Client: What is the target?

Consultant: A DUF2812 domain-containing protein from Bacillales, possibly just one domain of it. The site is mostly loops, bordered by strands and helices, and mixes aromatic, methionine and charged side chains.

Client: Here is the target sequence: MFKKRTDIKKVSKKFTNFEKEKKWLGEMLAEGWILKEYGSEDVEECQYIFRLASEEEKQNGVYKIDYRLFMKKRDLEDYQSLFEEAEWQPLAKDTSYMKHIFYTNSSEADRDIFSDKESYQGREKRRMKASLL

And the starting antibody Fv: VH: QVQLVQSGAEVKKPGSSVKVSCKASGGNFSFLVISWVRQAPGQGLEWMGGILPINGSTNYAQKFQGRVTITADESTSTAYMELSSLRSEDTAVYYCARLVVLSGFYFAFDIWGQGTMVTVSS VL: DIQMTQSPSTLSASVGDRVTITCRASQSISSALAWYQQKPGKAPKLLIYKASTLQSGVPSRFSGSGSGTEFTLTISSLQPDDFATYYCQQNEYYPLTFGGGTKVEIK

Predicted structure:
């Protein structure tokens, strides 16, 4: 039988509402567990891998979750760069499905970037305008 | 397991519209990327477009842009495809299918509805 | 739009035969290719994705190969259940496009 690691926590969980998922990630962080990576080949159920959080990571840490499907790796990379420019860290995932989770503990992070219902098209239009300047 | 069940066969006159439904069960509808694919009698398969219900975003093949509208009703777990200005060449079986990411940036239609025959004749 | 050309359009074979179907893309689609089986009056069934990865529940006599613009579907020993029409489909670029199909008929 495998020994259970005490510095890693693996959880399989299903969410139909990203506000509930975000709240749960916050509760895990308050208990000292920061999301390290996530993913699944199954669209409905996600696997979450947590590591122990530092005190800085526990303080003022928040998550943001967005749902988008990208056909190209470049488009995903461009999307992630936009979040990074807004002071959000994209979290690692081992599958390329439509869930995108970001973390920040920075007061400089743009909390309004890519709200829950914001379309990919709206985000692309804003980036294209910036490029033309 | 996710299942897709479509509305019944329809007979339509040229110039009218048709709206086909696709009801999903056994999964979380909001996260199902639902596409519509048609097949004229004796012909191959043709992708028309798709929708991601949770954010309502759609993508349409240029050939159908302006004539096709794909919508989703999360409260009933049902996707719809409406095709307007029907012509005889729109006579086909219309399938809904789930587009899924199966490895990295690789996609496939792993679950299909049973198909809906739409006949356009005067 | 990416044009997908399948050959042959029709193939006659006997049970036990090795069957090879080809699919060519008008430009590189990397390995973003799926294969489907369709029987009369039925919806297509996914066989292979990512050019060579077998979908769960698909018999091991089915195999796929290729990348870029040239792809093949092979049935190593044809069974009675395999008489059907086969379609390739690319998912590298919108619009998603299918090959014209290959009908495998009993000899």
């Amino acid at each position: 039988m495998f020994k259970k690691r005490t510095d890693i926590k693996k959880v399989s969980k299903k969410f139909t509402n990203f506000e509930k998922e975000k709240k749960w990630l916050g509760e895990m962080l308050a208990e000292g567990w920061i999301l390290k990576e996530y993913g699944s080949e199954d669209v409905e159920e996600c696997q979450y891998i947590f590591r122990l959080a530092s005190e800085e990571e526990k303080q003022n840490g928040v998550y943001k979750i967005d749902y988008r499907l990208f056909m190209k790796k470049r488009d995903l990379e461009d999307y992630q760069s936009l979040f990074e420019e807004a002071e959000w860290q994209p979290l690692a995932k081992d599958t390329s499905y439509m869930k995108h989770i970001f973390y920040t503990n920075s007061s400089e992070a743009d909390r309004d970037i890519f709200s829950d219902k914001e379309s990919y098209q709206g985000r692309e239009k804003r980036r294209m305008k910036a490029s033309l300047l | 397991q996710v299942q897709l069940v479509q509305s019944g066969a329809e007979v339509k006159k040229p110039g009218s519209s048709v709206k086909v439904s696709c009801k999903a069960s056994g999964g979380n509808f909001s996260f199902l990327v639902i596409s519509w694919v048609r097949q004229a009698p004796g012909q191959g398969l043709e992708w028309m477009g798709g929708i991601l219900p949770i954010n309502g975003s759609t993508n349409y093949a240029q050939k159908f842009q302006g004539r096709v509208t794909i919508t989703a009703d999360e409260s009933t777990s049902t996707a719809y495809m409406e095709l307007s200005s029907l012509r005889s060449e729109d006579t086909a079986v219309y399938y809904c299918a789930r587009l899924v990411v199966l490895s990295g940036f690789y996609f496939a239609f792993d679950i299909w509805g049973q198909g809906t025959m739409v006949t356009v004749s005067s | 739009d990416i044009q997908m050309t399948q050959s042959p359009s029709t193939l006659s074979a006997s049970v036990g035969d090795r069957v090879t179907i080809t699919c060519r893309a008008s430009q590189s689609i990397s390995s973003a290719l799926a294969w489907y089986q369709q029987k009369p009056g039925k919806a297509p069934k996914l066989l292979i994705y990512k050019a060579s990865t077998l979908q769960s529940g698909v018999p091991s006599r089915f195999s796929g190969s290729g990348s870029g613009t040239e792809f093949t579907l092979t049935i190593s020993s044809l069974q009675p259940d395999d008489f059907a029409t086969y379609y390739c489909q690319q998912n590298e670029y919108y619009p998603l496009t299918f090959g014209g199909g290959t009908k495998v008929e009993i000899k």

Consultant: Numbering runs sequentially along each chain. Every structure and every effect on binding here comes from computation rather than experiment.

Client: The first design changes heavy valine 33 to threonine, heavy phenylalanine 107 to aspartate and light tyrosine 93 to serine. Val33 rests on target Leu69, Phe107 on Leu69 and Met71, and Tyr93 on Lys72. Is binding preserved, improved or reduced?

Consultant: Reduced, in the prediction, with no reliable placement on the target. Polar groups probably suit the greasy Leu69 and Met71 poorly, though no single edit can be blamed.

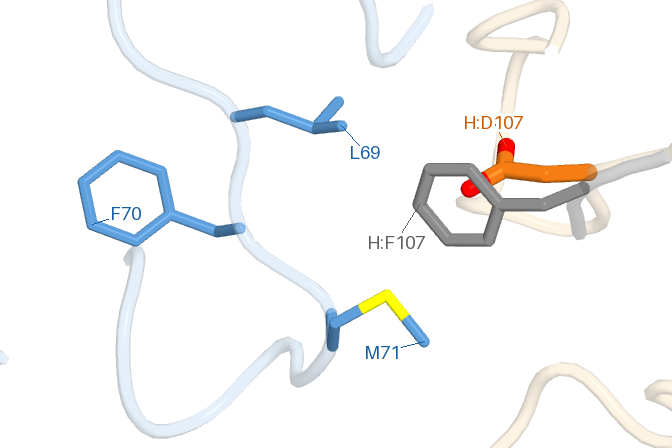
Heavy phenylalanine 107 to aspartate, overlaid on the earlier pose, with the old side chain gray, the new orange, and target Leu69, Phe70 and Met71 blue. The close-ups each come from a single predicted structure, whose polar contacts are dashed; the text counts only contacts that most of the models share.

Client: Heavy glycine 104, which grazes target Ser96, to asparagine: keep or toss?

Consultant: Either; predicted binding is about the same, so the starting design stands. Asn104 brushes target Tyr97, and light Tyr93 gains a hydrogen bond to target Lys72, apparently without net benefit.

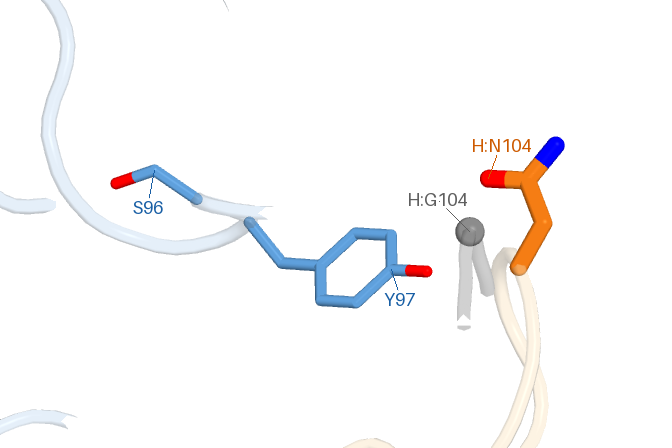
Heavy glycine 104 to asparagine, beside target Ser96 and Tyr97.

Client: Take heavy valine 33 to alanine, asparagine 55 to arginine, phenylalanine 105 to asparagine and phenylalanine 107 to tyrosine. Besides the contacts of Val33 and Phe107, Asn55 hydrogen-bonds to the target's Tyr67 backbone, and Phe105 nestles against target Phe70, Met71, Lys72, Lys73, Leu76 and Ser96. Might this bind more poorly?

Consultant: Yes, much poorer binding is expected, and the pose is uncertain. Shrinking residues 33 and 105 plausibly gives up considerable nonpolar contact.

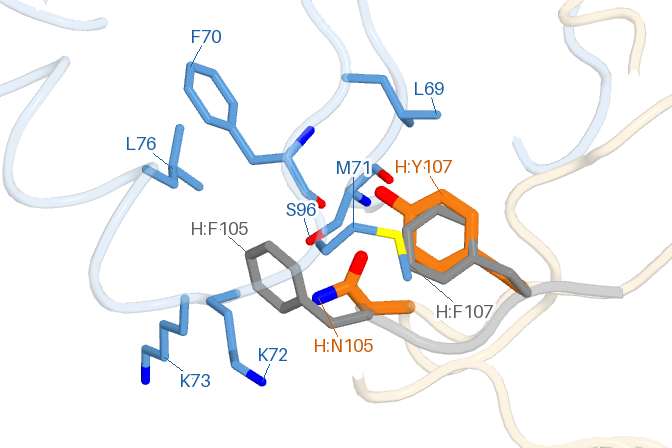
Heavy phenylalanine 105 to asparagine and phenylalanine 107 to tyrosine, overlaid on the earlier pose near target Leu69, Met71 and Leu76.

Client: Heavy Asn28 touches target Thr16 and hydrogen-bonds through backbone to Glu44, heavy Phe31 lies against target Thr16 and Tyr67, and light Asn91 skims target Met71. If we change heavy asparagine 28 to aspartate, heavy phenylalanine 31 to leucine and light asparagine 91 to glutamine, do we lose affinity?

Consultant: Yes, predicted affinity falls, and no dependable pose emerges. Aspartate might repel target Glu44, and leucine lacks a ring to lay against Tyr67.

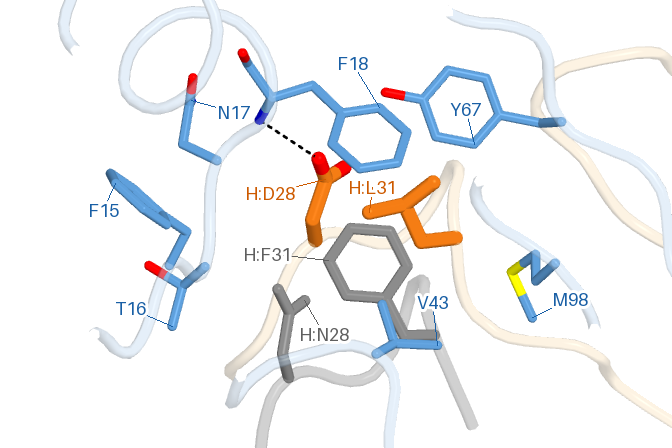
Heavy phenylalanine 31 to leucine and asparagine 28 to aspartate, near target Thr16, Val43 and Tyr67.

Client: Consider heavy glycine 27 to tyrosine, asparagine 28 to methionine, and both phenylalanine 105 and phenylalanine 107 to arginine. Gly27 just reaches target Glu44; the others sit as described. Harmful or helpful?

Consultant: Very harmful, the prediction suggests, leaving the pose unresolved. Arginines would bring positive charge to a hydrophobic patch beside target Lys72 and Lys73, a likely mismatch.

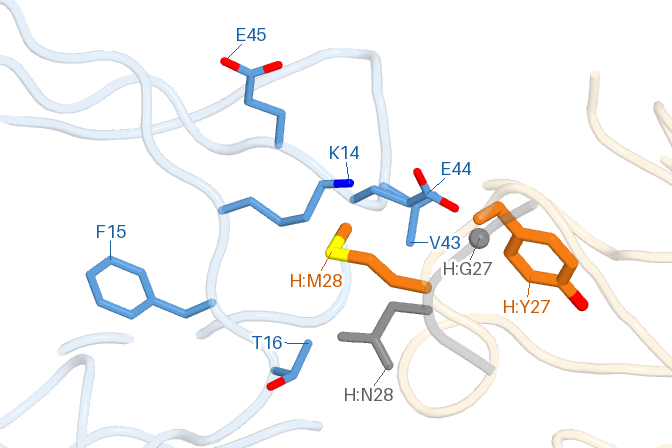
Heavy asparagine 28 to methionine and glycine 27 to tyrosine, overlaid on the earlier pose near target Lys14, Thr16 and Glu44.

Client: Now heavy leucine 52 to glutamate, isoleucine 54 to leucine and phenylalanine 105 to glutamine, plus light glutamate 92 to aspartate. Leu52 grazes target Tyr67, Ile54 leans on Phe18 and Tyr67, and Glu92 makes a salt bridge and backbone hydrogen bond with Lys72. How does binding fare?

Consultant: It is sharply reduced in the model, with no trustworthy pose. Two hydrophobic residues turn polar, and the shorter aspartate may reach target Lys72 less easily.

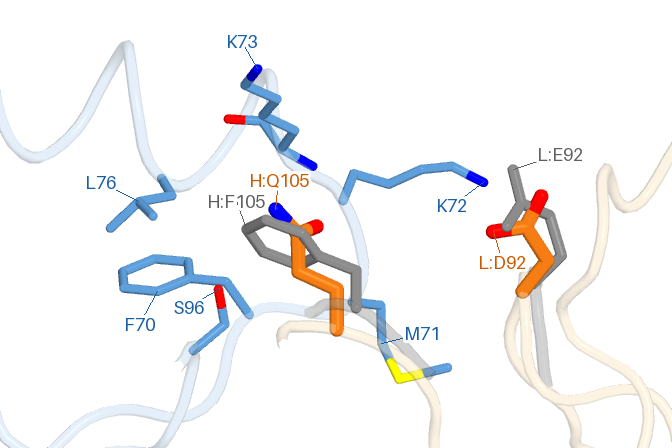
Heavy phenylalanine 105 to glutamine and light glutamate 92 to aspartate, overlaid on the earlier pose near target Phe70, Lys72 and Leu76.

Client: Heavy asparagine 55 to tyrosine, heavy phenylalanine 105 to tyrosine and light glutamate 92 to valine, at positions meeting target Tyr67, the Phe70 patch and Lys72 respectively: keep or toss?

Consultant: Toss; predicted binding worsens and the placement is unclear. Valine cannot form the salt bridge, but either tyrosine could also be responsible.

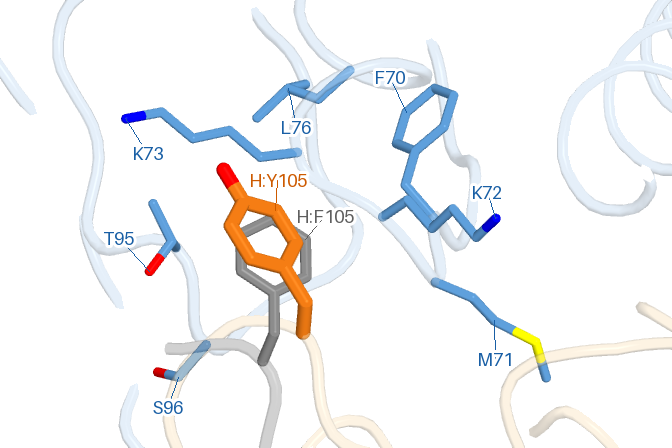
Heavy phenylalanine 105 to tyrosine, among target Phe70, Met71 and Leu76.

Client: Try heavy glycine 26 to serine, phenylalanine 31 to isoleucine and leucine 99 to asparagine, with light glutamate 92 to isoleucine. Gly26 has no lasting contact, Leu99 skims target Leu69, and the others meet Thr16, Tyr67 and Lys72. Should this bind more poorly?

Consultant: Yes, far poorer binding is expected, without a settled pose. Losing a ring and a salt bridge together may explain it.

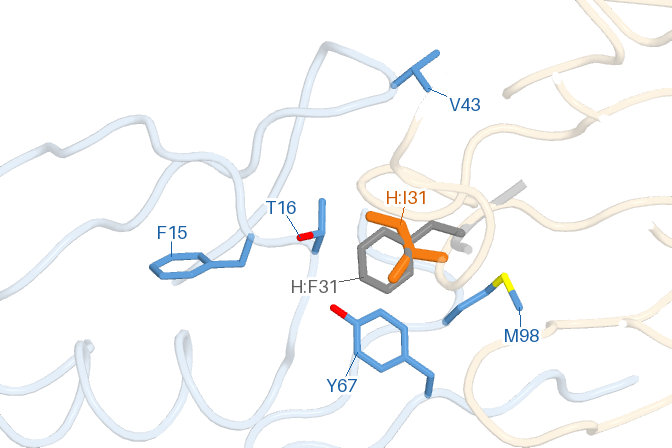
Heavy phenylalanine 31 to isoleucine, near target Thr16, Val43 and Tyr67.

Client: If we change only heavy phenylalanine 105, with its broad contact around target Phe70 and Leu76, to aspartate, do we lose affinity?

Consultant: Yes, predicted affinity falls steeply, and the pose becomes unreliable. Despite the neighboring lysines, this spot seems to need nonpolar bulk more than negative charge.

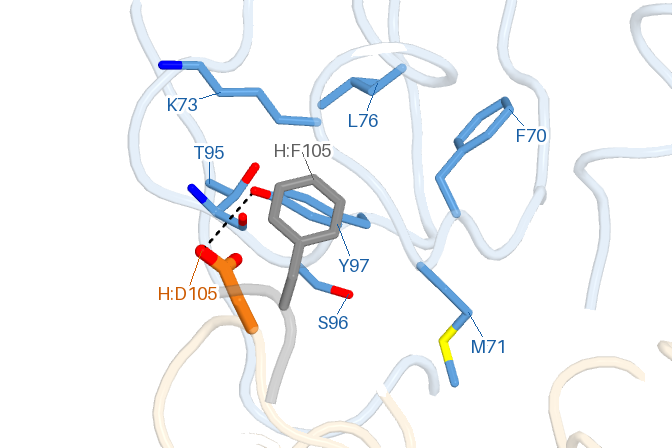
Heavy phenylalanine 105 to aspartate, near target Phe70, Lys73 and Leu76.

Client: Heavy Phe31 lies against target Thr16 and Tyr67. Is phenylalanine 31 to asparagine, alone, harmful or helpful?

Consultant: Harmful, by the prediction, with no clear pose. A small amide probably cannot cover the surface that the ring does.

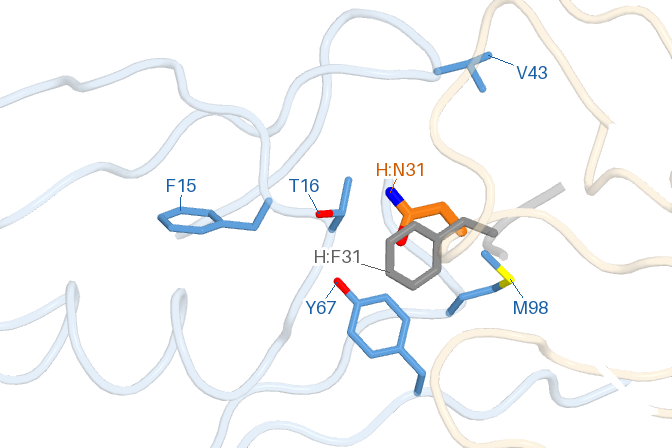
Heavy phenylalanine 31 to asparagine, near target Thr16, Val43 and Tyr67.

Client: Back at the target's Phe70 patch, is binding preserved, improved or reduced following heavy phenylalanine 105 to asparagine alone?

Consultant: Reduced in the model, again with an uncertain pose. The drop is smaller than with aspartate, suggesting that losing the ring hurts and burying a charge hurts further.

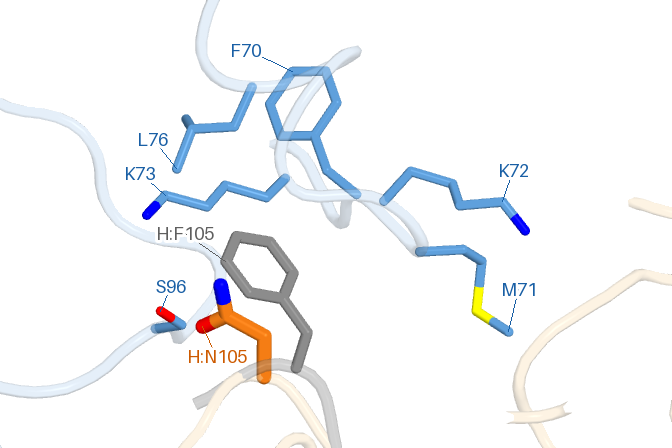
Heavy phenylalanine 105 to asparagine, overlaid on the earlier pose near target Phe70, Met71 and Leu76.

Client: Heavy asparagine 55 to glycine, serine 103 to proline and phenylalanine 105 to tryptophan. Asn55 bonds to the target's Tyr67 backbone, Ser103 makes no regular contact, and Phe105 occupies that same patch. Keep or toss?

Consultant: Keep; predicted binding improves, making this the best design so far. The pose shifts. Trp105 holds target Phe70 through Lys73 and Leu76, and trades Ser96 for Tyr97. Gly55 only grazes target Tyr67, Pro103 brushes Tyr97, and heavy Ser57 now meets target Arg68. The larger ring may fill the patch better and proline may stiffen the loop, but the three edits share the credit.

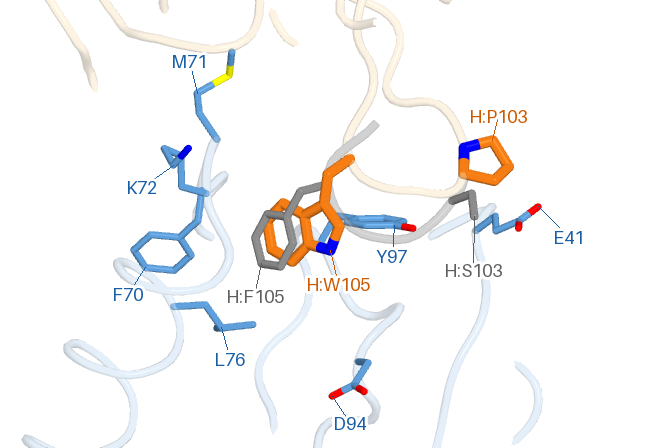
Heavy phenylalanine 105 to tryptophan and serine 103 to proline, with target Glu41, Phe70, Leu76 and Tyr97.

Client: In that design, heavy Phe31 sits against target Val43 and Tyr67. Might phenylalanine 31 to tryptophan bind more poorly?

Consultant: No; it is predicted to bind better, and becomes the best design so far. Trp31 keeps both contacts, adds target Met98 and Lys99, and hydrogen-bonds to the Phe15 backbone, while heavy Ile54 gains target Thr16. Indole offers a wider face and an NH donor, which probably explains why it helps where asparagine hurts.

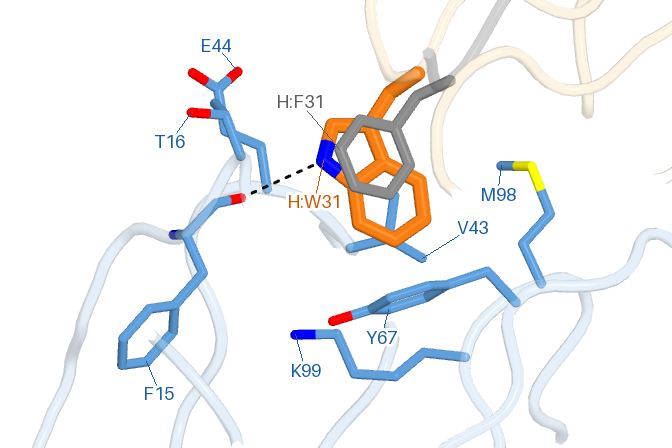
Heavy phenylalanine 31 to tryptophan, among target Phe15, Val43, Tyr67, Met98 and Lys99.

Client: Heavy Leu52 now presses on target Tyr67, Arg68 and Met98. Heavy Leu99 and Leu102 skim target Leu69 and Tyr97 respectively, and heavy Gly104 hydrogen-bonds through backbone to Tyr97. With leucine 52 to serine, leucine 99 to phenylalanine, leucine 102 to asparagine and glycine 104 to glutamine, do we lose affinity?

Consultant: Yes, computed affinity falls a long way, with no credible pose. Serine may leave a gap, and the other edits may reshape CDR-H3.

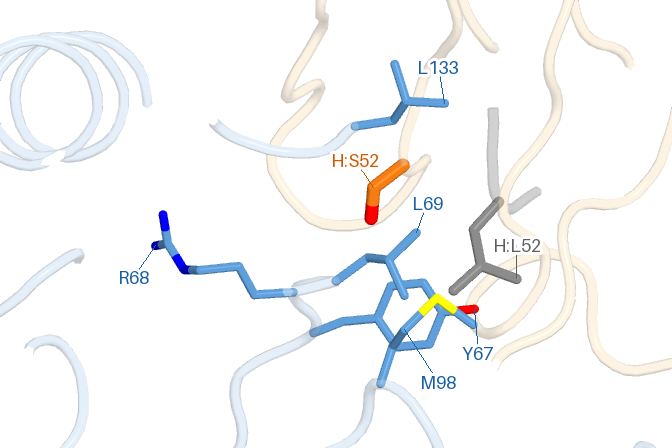
Heavy leucine 52 to serine, near target Tyr67, Arg68 and Met98.

Client: Take heavy asparagine 28 to threonine and alanine 108 to phenylalanine, with light serine 31 to asparagine and asparagine 91 to aspartate. Asn28 rests against target Glu44, Asn91 grazes Met71, and the other two make no lasting contact. Harmful or helpful?

Consultant: Helpful, as predicted, so all four carry into the best design so far. Thr28 hydrogen-bonds to target Lys14; the other three have no consistent target contact. Heavy Trp47 and Asn59 close in on target Met71, and heavy Ser57 moves its hydrogen bond from the target's Tyr67 backbone to that of Leu69. Indirect reshaping may contribute, but the contacts don't show which edit matters.

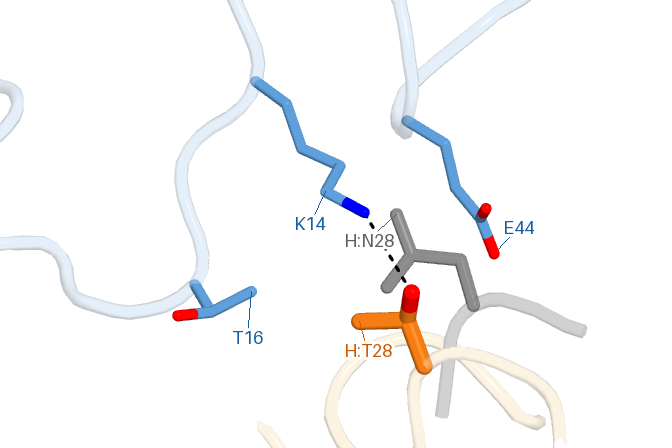
Heavy asparagine 28 to threonine, near target Lys14, Thr16 and Glu44.

Client: Heavy Leu52 keeps its contacts, Gly55 brushes target Tyr67 and Tyr120, and Leu99 brushes target Leu69 and Met71. Is binding preserved, improved or reduced following leucine 52 to phenylalanine, glycine 55 to valine and leucine 99 to proline?

Consultant: Greatly reduced, in the prediction, and the placement is doubtful. Added bulk may crowd target Tyr67, and proline may distort the base of CDR-H3.

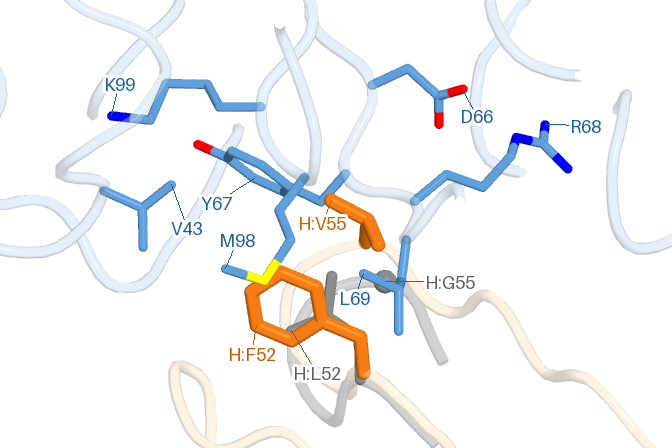
Heavy leucine 52 to phenylalanine and glycine 55 to valine, overlaid on the earlier pose near target Tyr67, Arg68 and Met98.

Client: Heavy glycine 55 to leucine, leucine 99 to lysine and phenylalanine 107 to tyrosine, with light tyrosine 94 to phenylalanine. Gly55 and Leu99 sit as before, Phe107 contacts target Met71, and Tyr94 contacts Met71 and Lys72. Keep or toss?

Consultant: Toss; predicted binding worsens greatly, with no firm pose. A charge beside target Leu69 and Met71 is one suspect, and bulk at heavy 55 another.

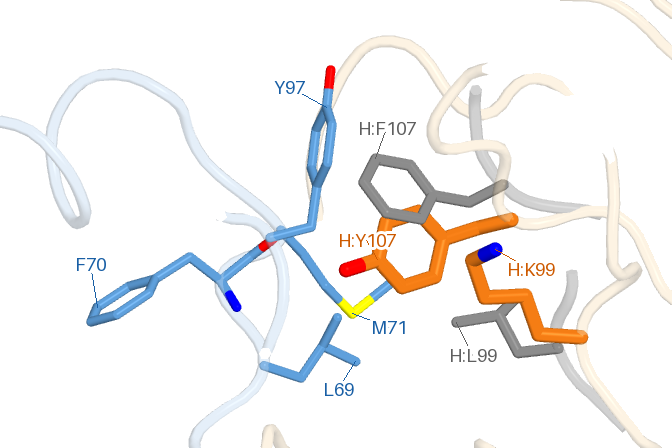
Heavy phenylalanine 107 to tyrosine and leucine 99 to lysine, overlaid on the earlier pose near target Leu69 and Met71.

Client: Which design is best overall?

Consultant: The one with heavy Thr28, Trp31, Gly55, Pro103, Trp105 and Phe108, plus light Asn31 and Asp91. Its interface is confidently modelled, and its predicted binding is far better than the start's. Its sequence is: VH: QVQLVQSGAEVKKPGSSVKVSCKASGGTFSWLVISWVRQAPGQGLEWMGGILPIGGSTNYAQKFQGRVTITADESTSTAYMELSSLRSEDTAVYYCARLVVLPGWYFFFDIWGQGTMVTVSS VL: DIQMTQSPSTLSASVGDRVTITCRASQSISNALAWYQQKPGKAPKLLIYKASTLQSGVPSRFSGSGSGTEFTLTISSLQPDDFATYYCQQDEYYPLTFGGGTKVEIK

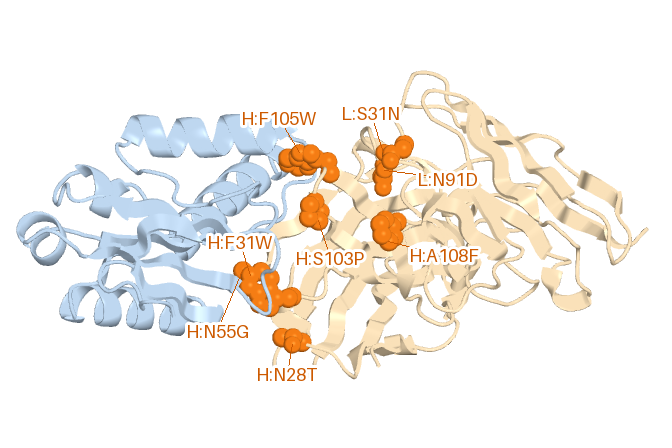
The final complex, with the target pale blue, the binder pale orange and the changed side chains as orange spheres.

Client: So what does this target want from a binder?

Consultant: The predictions favor two large aromatic anchors. Tryptophan at heavy 31 spans target Val43, Tyr67 and Met98 and bonds to the Phe15 backbone. Tryptophan at heavy 105 covers target Phe70 through Leu76 and Tyr97, though its benefit is seen only alongside Gly55 and Pro103.

Around them, the favored design keeps aliphatic heavy Val33, Leu52, Ile54 and Val101 against target Tyr67, Leu69 and Met98, and surrounds target Met71 with heavy Trp47 and Phe107 and light Tyr94 and Leu96. Heavy Thr28, Ser57 and Gly104 supply hydrogen bonds.

The clearest things to avoid are small polar residues at heavy 31 and 105, especially aspartate at 105. Charges at heavy 52, 99 or 107 and bulk at heavy 55 also look unfavorable, though that evidence comes only from combined edits.